# A minibinder on the helical surface of an undecaprenyl-diphosphate synthase

The binder covered two helices and an adjoining loop of tritrans,polycis-undecaprenyl-diphosphate synthase (geranylgeranyl-diphosphate specific), a surface on which hydrophobic side chains lie among charged ones. All structures and outcomes described here were computed, and none was measured.

Target sequence: MLKHVAIIPDGNRRFCKKNKISFEKGYEKAINKIFNIVKWCKEYEIKILSLWGFSTENWKRSETEKKILFKLFENKIKEILLDERINKESIKIKVIGDVGKFPMRILFKEVERKTEKNNKLLLNILLNYGGRKEIISAVNRILSENRKKITEKAFQKYLWIKDEPDLIIRTGGEMRLSGFMPYQSVYAELFFIKKYFPEITKKDFKKIIKDFNNRERRFGK

Starting design, a minibinder of 87 residues: SEQARKNREFYLQVAEPLLFVLKLRAKRRGEKPDVARYNRITKAMYDSDGSEEREELLEELRKLLRSYGIGDEFLDIFRVAVEIMAQ

Modelled complex:
């Protein structure tokens, strides 16, 4: 049963170049695409959607580009906070990662509080996330607790994301995980899609799910 | 100037978003948000000369936030930002 879909939404800058539009316009389309995907996940009764919204490597982008992206995040979060539909649709939002560096961190806290009791879909937004950083953070927590021994299951509880994905989708043409969920991805089916993230349609999503189900039958998962 | 840039950054990243949260919580409670008191406290922090005065202002802010059901975790974010701005 497909429970947890995780997405590496790559290709946004190349989408802007291809369509000769500003980074602001392209990133706005990408942010709106997330909510289309939320709707599609609910239609398939998927319970968890995890999205890599900002990697540790993305800090290397220009200050201008980062300010544009952060303002768009802020505006979208304010829209969610003013809108009752997120709670009517029972969507729980968690912002995961080293988020203390983000200008809108106060709003992250509020959106998590507003949606904390929702249970139809968990939307994990990974910001300033890297899998190596996550693992090191877990190890440091274990060391601070003076534990002598740890099992795989116990270690999993120290991770920022504890739920393993069934399916990982990377858009944008690259066929690698780039540090996305390295501990959690052991049994995930991996789909590498050439289309840029803003270009993904409902039909594309449907085909990916169909192909996932076919893989599960053939390989015993 | 560098100080004007720091003050604007503090406002945009911390003071304004926290005021936004205060207004939302007041509205949900059917209460009028005390924007004047909020602005007075936060402006006084720009003008403060020392850590004792800032702590008194932060305690006043904590009381204001709590009156709208806003927990100390929001104040903690604000406190760190004030310390950075004051450097």
């Amino acid at each position: 049963m497909l429970k947890h879909v995780a997405i590496i939404p790559d290709g946004n800058r190349r989408f802007c170049k291809k369509n000769k539009i500003s980074f602001e316009k392209g990133y706005e389309k990408a942010i709106n695409k997330i909510f289309n995907i939320v709707k599609w996940c609910k239609e398939y009764e998927i319970k968890i959607l995890s999205l890599w919204g900002f990697s540790t490597e993305n800090w290397k982008r220009s200050e201008t580009e980062k300010k544009i992206l952060f303002k768009l995040f802020e505006n979208k979060i304010k829209e969610i906070l003013l809108d009752e539909r997120i709670n009517k649709e029972s969507i729980k939002i968690k912002v995961i990662g080293d988020v203390g560096k983000f200008p809108m961190r106060i709003l992250f806290k509020e959106v998590e509080r507003k949606t904390e009791k929702n249970n139809k879909l968990l939307l994990n937004i990974l910001l300033n996330y890297g899998g190596r950083k996550e693992i090191i953070s877990a190890v440091n927590r274990i060391l601070s607790e003076n534990r002598k021994k740890i099992t795989e299951k116990a270690f999993q509880k120290y991770l920022w994301i504890k739920d393993e994905p069934d399916l990982i989708i990377r858009t944008g043409g690259e066929m690698r995980l780039s540090g996305f969920m390295p501990y959690q991805s052991v049994y995930a089916e991996l789909f590498f899609i050439k289309k840029y993230f803003p270009e993904i349609t409902k039909k594309d999503f449907k085909k990916i799910i169909k192909d996932f189900n076919n893989r599960e039958r053939r390989f015993g998962k | 100037s560098e100080q004007a840039r720091k003050n604007r950054e503090f406002y945009l990243q911390v003071a304004e978003p926290l005021l936004f949260v205060l207004k939302l919580r007041a509205k949900r409670r059917g209460e009028k948000p005390d924007v004047a008191r909020y602005n007075r406290i936060t402006k006084a922090m720009y003008d403060s000369d020392g850590s004792e005065e800032r702590e008194e202002l932060l305690e006043e802010l904590r009381k204001l936030l709590r009156s709208y059901g806003i927990g100390d975790e929001f104040l903690d974010i604000f406190r760190v930002a004030v310390e950075i701005m004051a450097q």

Binder helix 1 reached from target P103 across I106 and L107 to L81, L82 and E110, while helix 4 lay beside target R105, I106 and K109. Each round made one change to the parent, the best design so far, and only improvements were carried forward.

## Helices 1 and 4 around target I106 and E110

The first round, I77F, altered a helix 4 isoleucine that rested against target R105 and I106. Next to the parent, the variant was predicted to bind worse. Phenylalanine met the same residues, suggesting that the ring added bulk without improving the fit.

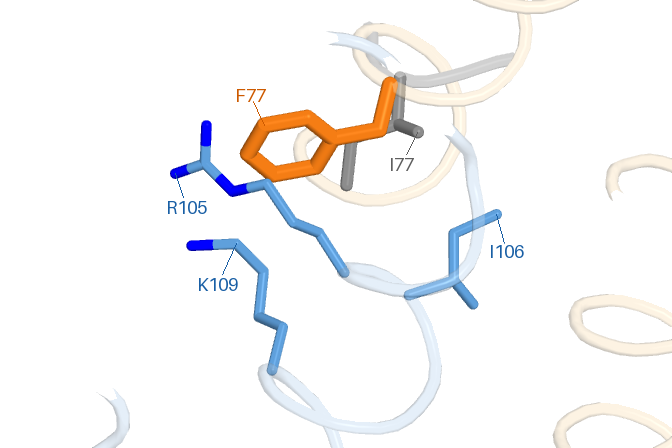
I77F beside target R105, I106 and K109, with the old side chain gray, the new one orange and the target's residues blue. Here and below, any dashes link polar atoms that lie close in one sampled model; the text goes by what most predictions agree on, which may be fewer bonds.

V21K replaced a helix 1 valine in contact with target E110. Under this change, the interface was expected to become much weaker. The variant could not be placed reliably, so its contacts were unknown. Although lysine might have paired with the glutamate, a long, charged side chain probably did not suit the space valine occupied.

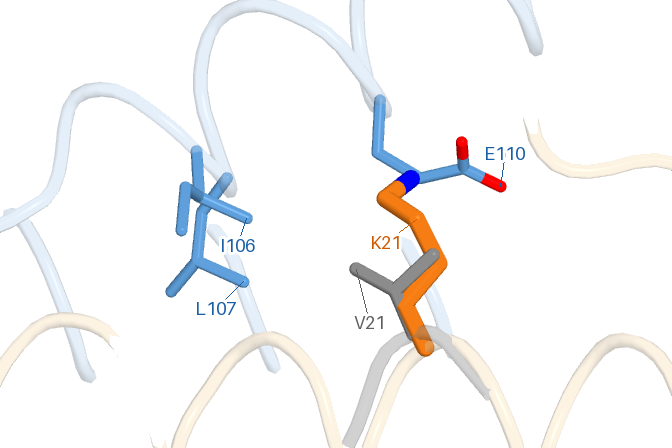
V21K, laid onto the parent's pose, with target I106, L107 and E110.

L12N changed a helix 1 leucine that had no consistent contact with the target. The mutant was predicted to bind about as avidly as the parent. Asparagine found no steady partner either, as would be expected outside the interface.

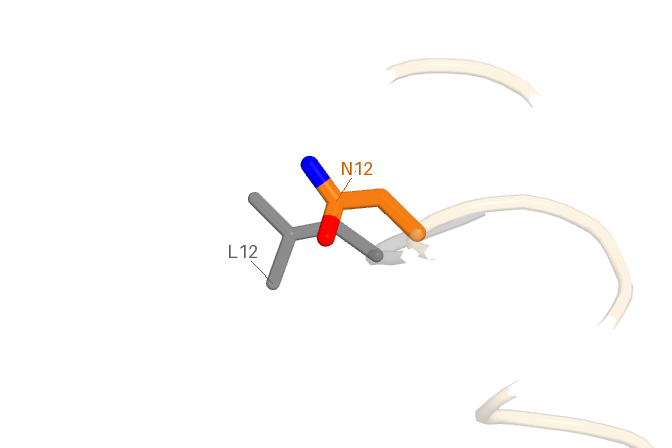
L12N, with no target residue near enough to be drawn.

R25H exchanged a helix 1 arginine that formed a salt bridge with target E110 but also lay against the positively charged target R113. The variant bound far better than the parent in the predictions, and was carried forward. Histidine hydrogen-bonded to E110, while binder V14 reached target P103, V21 reached target I106, and R28 formed a salt bridge with E110. The shorter, largely neutral side chain probably relieved repulsion while preserving a polar link.

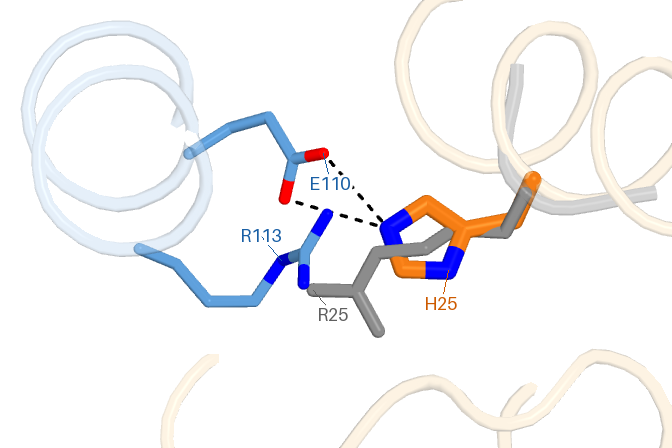
R25H with target E110 and R113.

## Side chains facing target L81 and I106

L24M altered a helix 1 leucine that, in the new parent, touched target L81 and E110. The modelled interface became much weaker. Methionine kept both partners and added target L82, but binder V14 lost target P103. The longer side chain may have shifted the helix at the expense of its fit elsewhere.

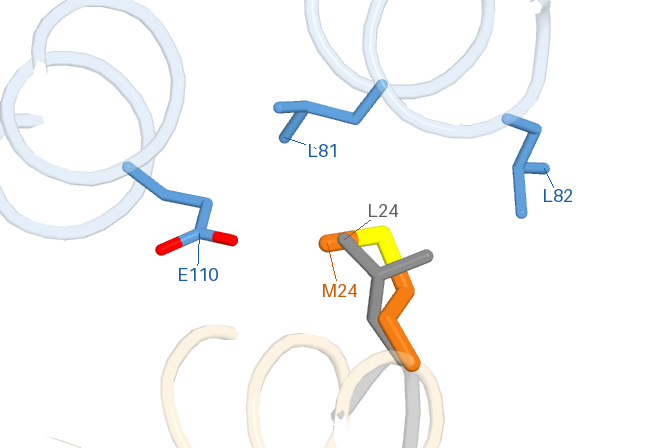
L24M with target L81, L82 and E110.

F74A removed a helix 4 ring that lay across target I106, K109 and E110. The mutant was expected to bind less avidly than the parent. Alanine only grazed I106, and binder P17 and I77 lost target I106 and K109, respectively. Binder H25 settled against E110 and E73 formed a salt bridge with K109, but these gains apparently could not replace the ring's broad surface.

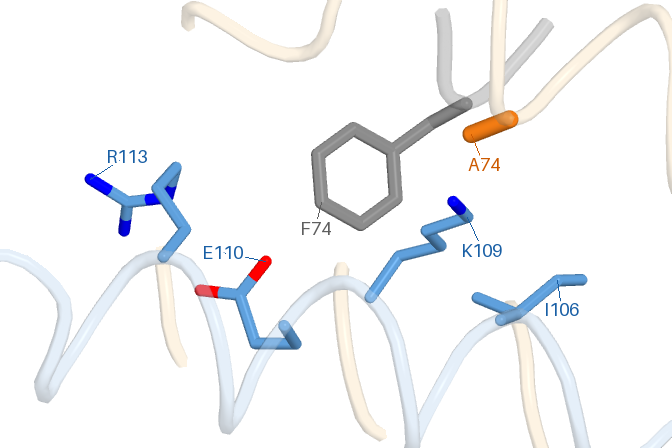
F74A with target I106, K109, E110 and R113.

L18N placed an amide where a helix 1 leucine met target I106. Predicted binding was far worse than the parent's. Asparagine still touched I106, while binder P17 traded that residue for target M104. A polar group was probably a poor substitute for leucine's fit against a hydrocarbon side chain.

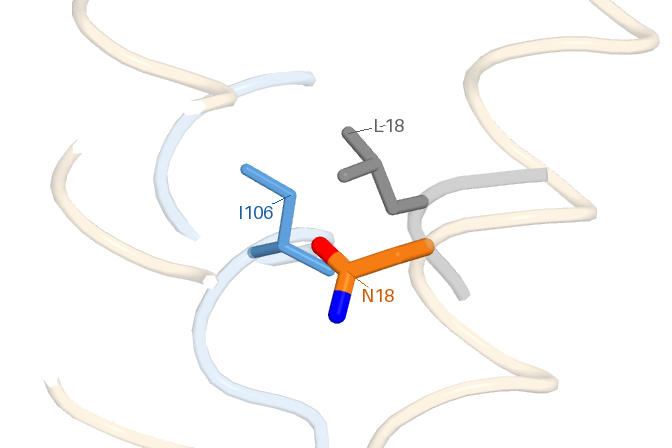
L18N with target I106.

L24Y introduced a ring at the leucine touching target L81 and E110. Under this change, the computed interface weakened. Tyrosine retained those contacts, reached target L82 and hydrogen-bonded to the backbone of L81. Binder F10 gained target K101 and H25 leaned on E110, while P17 moved from target I106 to M104. The extra contacts may have come at the cost of reseating the helix.

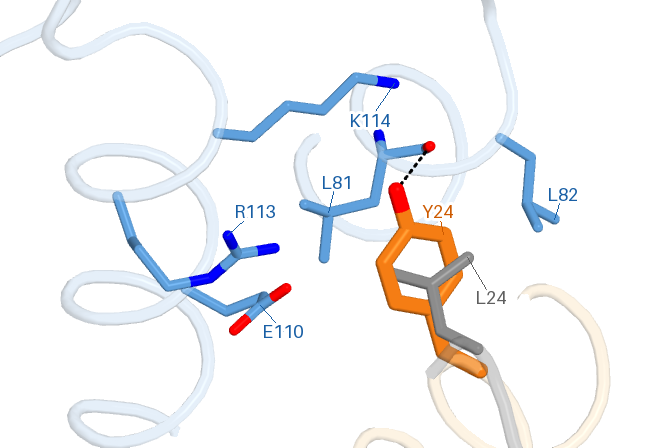
L24Y with target L81, L82, E110, R113 and K114.

## Helix 1 from the target loop to L81

V14A trimmed the valine that sat against P103 in the target loop. The mutant was predicted to bind less avidly than the parent. Alanine merely brushed target I106, and binder F10 lost P103, V21 lost I106, and R28 lost its salt bridge with target E110. Valine's bulk thus seemed to steady contacts along the helix.

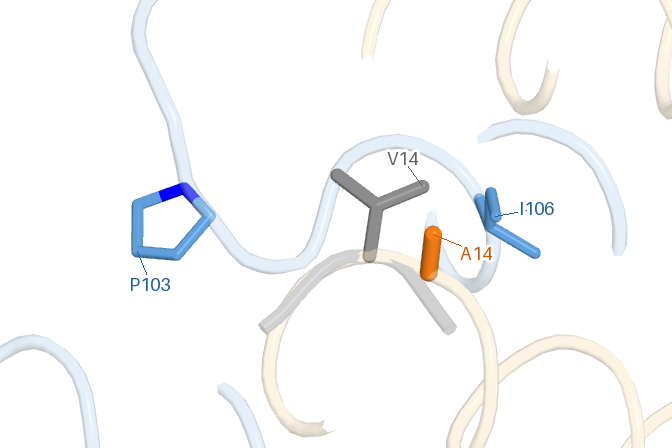
V14A with target P103 and I106.

L24N put a small polar residue in place of the leucine beside target L81 and E110. Compared with the parent, the variant was computed to bind far worse. Asparagine scarcely reached target L81 and L82, binder F10 and V14 lost target P103, and V21 lost target I106. Together with methionine and tyrosine, this suggested that the site favored leucine's shape as well as its hydrophobicity.

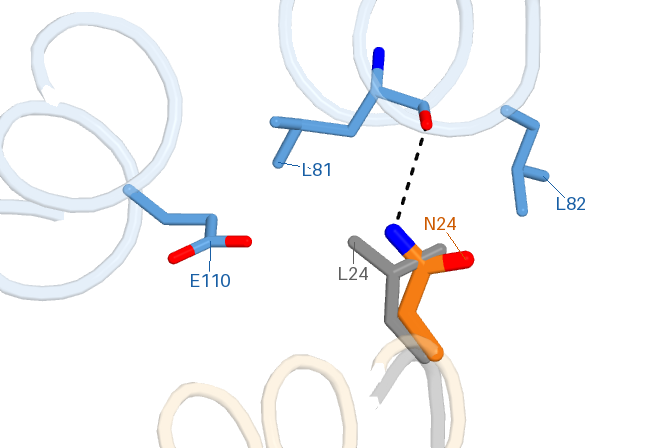
L24N with target L81, L82 and E110.

L18V shortened the leucine facing target I106 while keeping the position hydrophobic. The interface was predicted to become much weaker. Valine maintained the contact, but binder P17 again exchanged I106 for target M104. Hydrophobicity alone therefore seemed insufficient at position 18, where reach or branching might also matter.

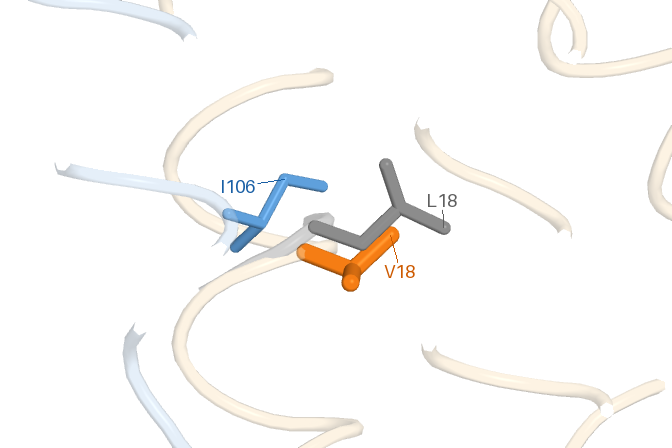
L18V with target I106.

L18I replaced the same leucine, against target I106, with its isomer. The mutant was expected to bind far less avidly than the parent. Isoleucine touched I106, yet binder P17 lost that residue, and F10 and V14 lost target P103. Asparagine, valine and isoleucine had all separated P17 from I106, implying that leucine's particular shape helped seat this stretch of helix.

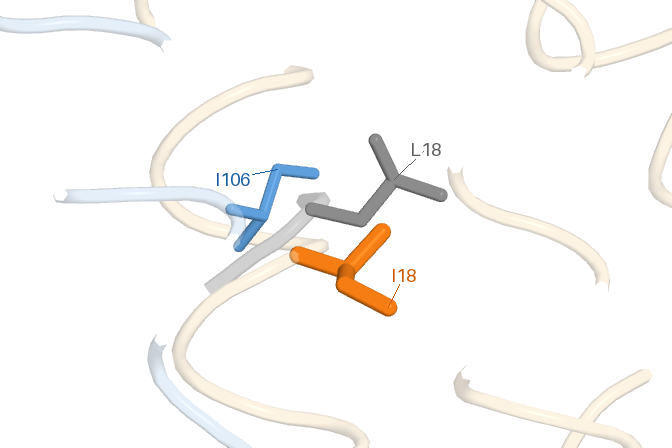
L18I with target I106.

## Helix 4 beside target K109

I77Y changed the isoleucine that now contacted target I106 and K109. Next to the parent, the variant was predicted to bind far worse. Tyrosine kept both contacts and added target R105, while binder V21 lost I106. As with phenylalanine in the starting design, an aromatic ring may have crowded a site suited to a compact side chain.

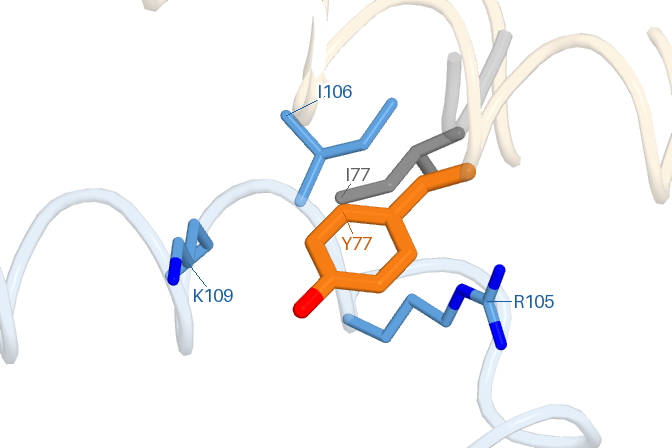
I77Y with target R105, I106 and K109.

E73S shortened a glutamate lying along target K109. The modelled interface became weaker. Serine made only glancing contact with the lysine. The parent showed no salt bridge here, so the loss probably reflected reduced surface contact, perhaps along with diffuse charge attraction.

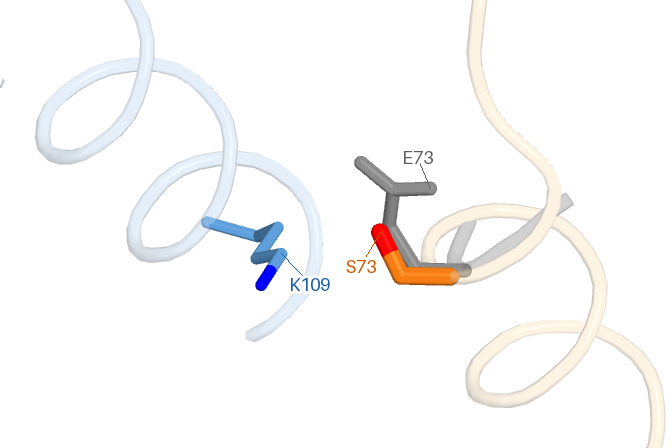
E73S with target K109.

## Helix 1 over target L107 and E110

F20Q replaced the ring that spanned target K78, L81, L82 and L107. The mutant was predicted to bind far less avidly than the parent. No dependable bound arrangement emerged, leaving its contacts unknown. Glutamine presumably could not stand in for a large nonpolar group bridging both target helices.

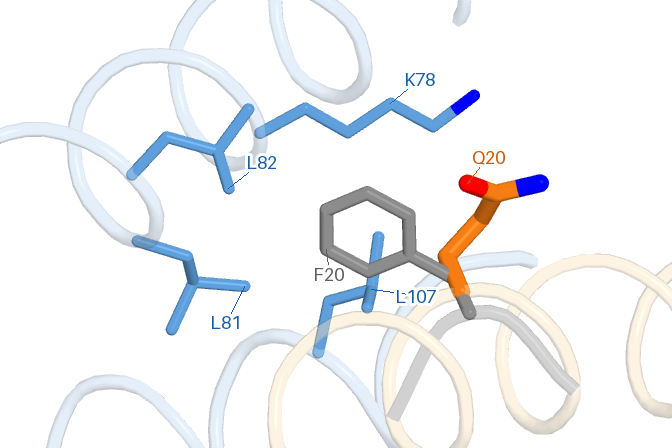
F20Q with target K78, L81, L82 and L107.

H25F substituted a nonpolar ring for the histidine that hydrogen-bonded to target E110. Computed binding was far worse than the parent's. Phenylalanine touched E110 without that bond, binder V21 lost E110, and P17 shifted from target I106 to M104. Avoiding arginine's charge was apparently not enough, and a polar partner for the glutamate also seemed to matter.

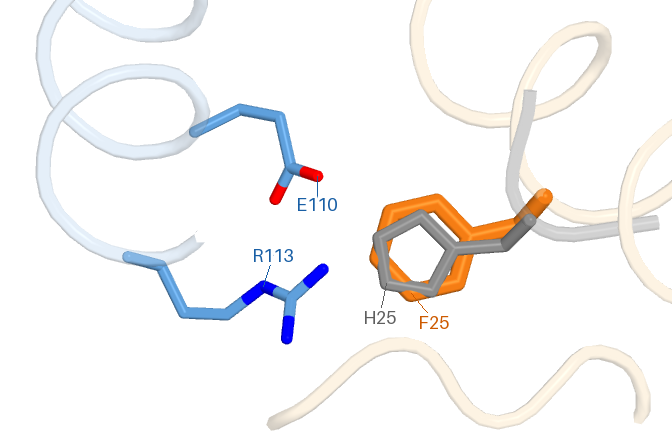
H25F with target E110 and R113.

P17S changed a proline within helix 1 that rested on target I106 and L107. Under this change, the interface was expected to become stronger, and the variant became the parent. Serine kept both contacts, and binder F10 gained target K101 and F102. Because proline constrains a helical backbone, its removal may have let the helix settle closer to the loop, although the contacts at position 17 did not themselves explain the gain.

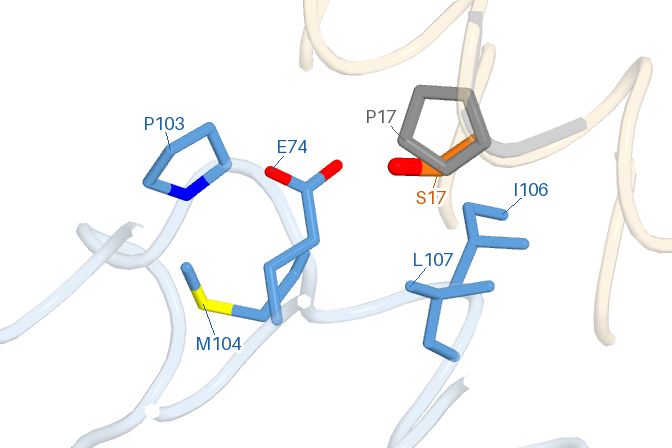
P17S with target E74, P103, M104, I106 and L107.

## The interface as a whole

The best design, R25H+P17S, was predicted to bind far better than the starting design, and its interface was modelled with confidence.

Final sequence: SEQARKNREFYLQVAESLLFVLKLHAKRRGEKPDVARYNRITKAMYDSDGSEEREELLEELRKLLRSYGIGDEFLDIFRVAVEIMAQ

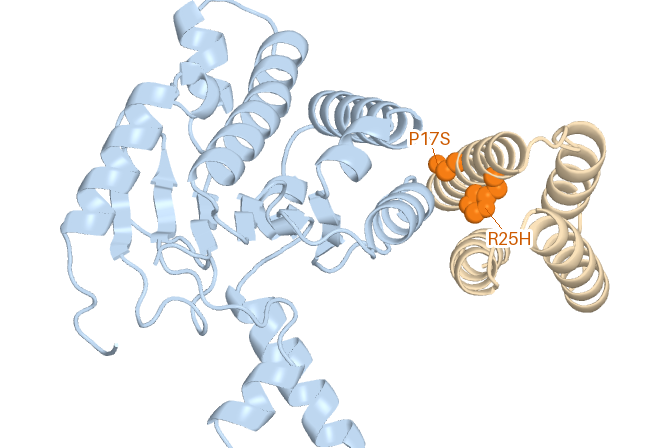
The final complex, with the target pale blue, the binder pale orange and the changed side chains, S17 and H25, as orange spheres.

The predictions favored a closely fitted hydrophobic face on binder helix 1: phenylalanine at 20 between the target helices, leucines at 18 and 24 against target I106 and L81, and valines at 14 and 21. On helix 4, they preferred phenylalanine at 74, isoleucine at 77 and glutamate at 73, all touching target K109. Histidine was the best residue tried at binder position 25, plausibly because it bonded to target E110 without repelling R113, and serine was preferred to proline at 17.

The predictions disfavored polar or charged replacements at binder positions 18, 20, 21 and 24, truncation at 14, 73 and 74, aromatic rings at 77, and a nonpolar ring at 25. Even hydrophobic substitutes for the two interface leucines reduced predicted binding, suggesting that this surface selects for side-chain shape as well as chemistry.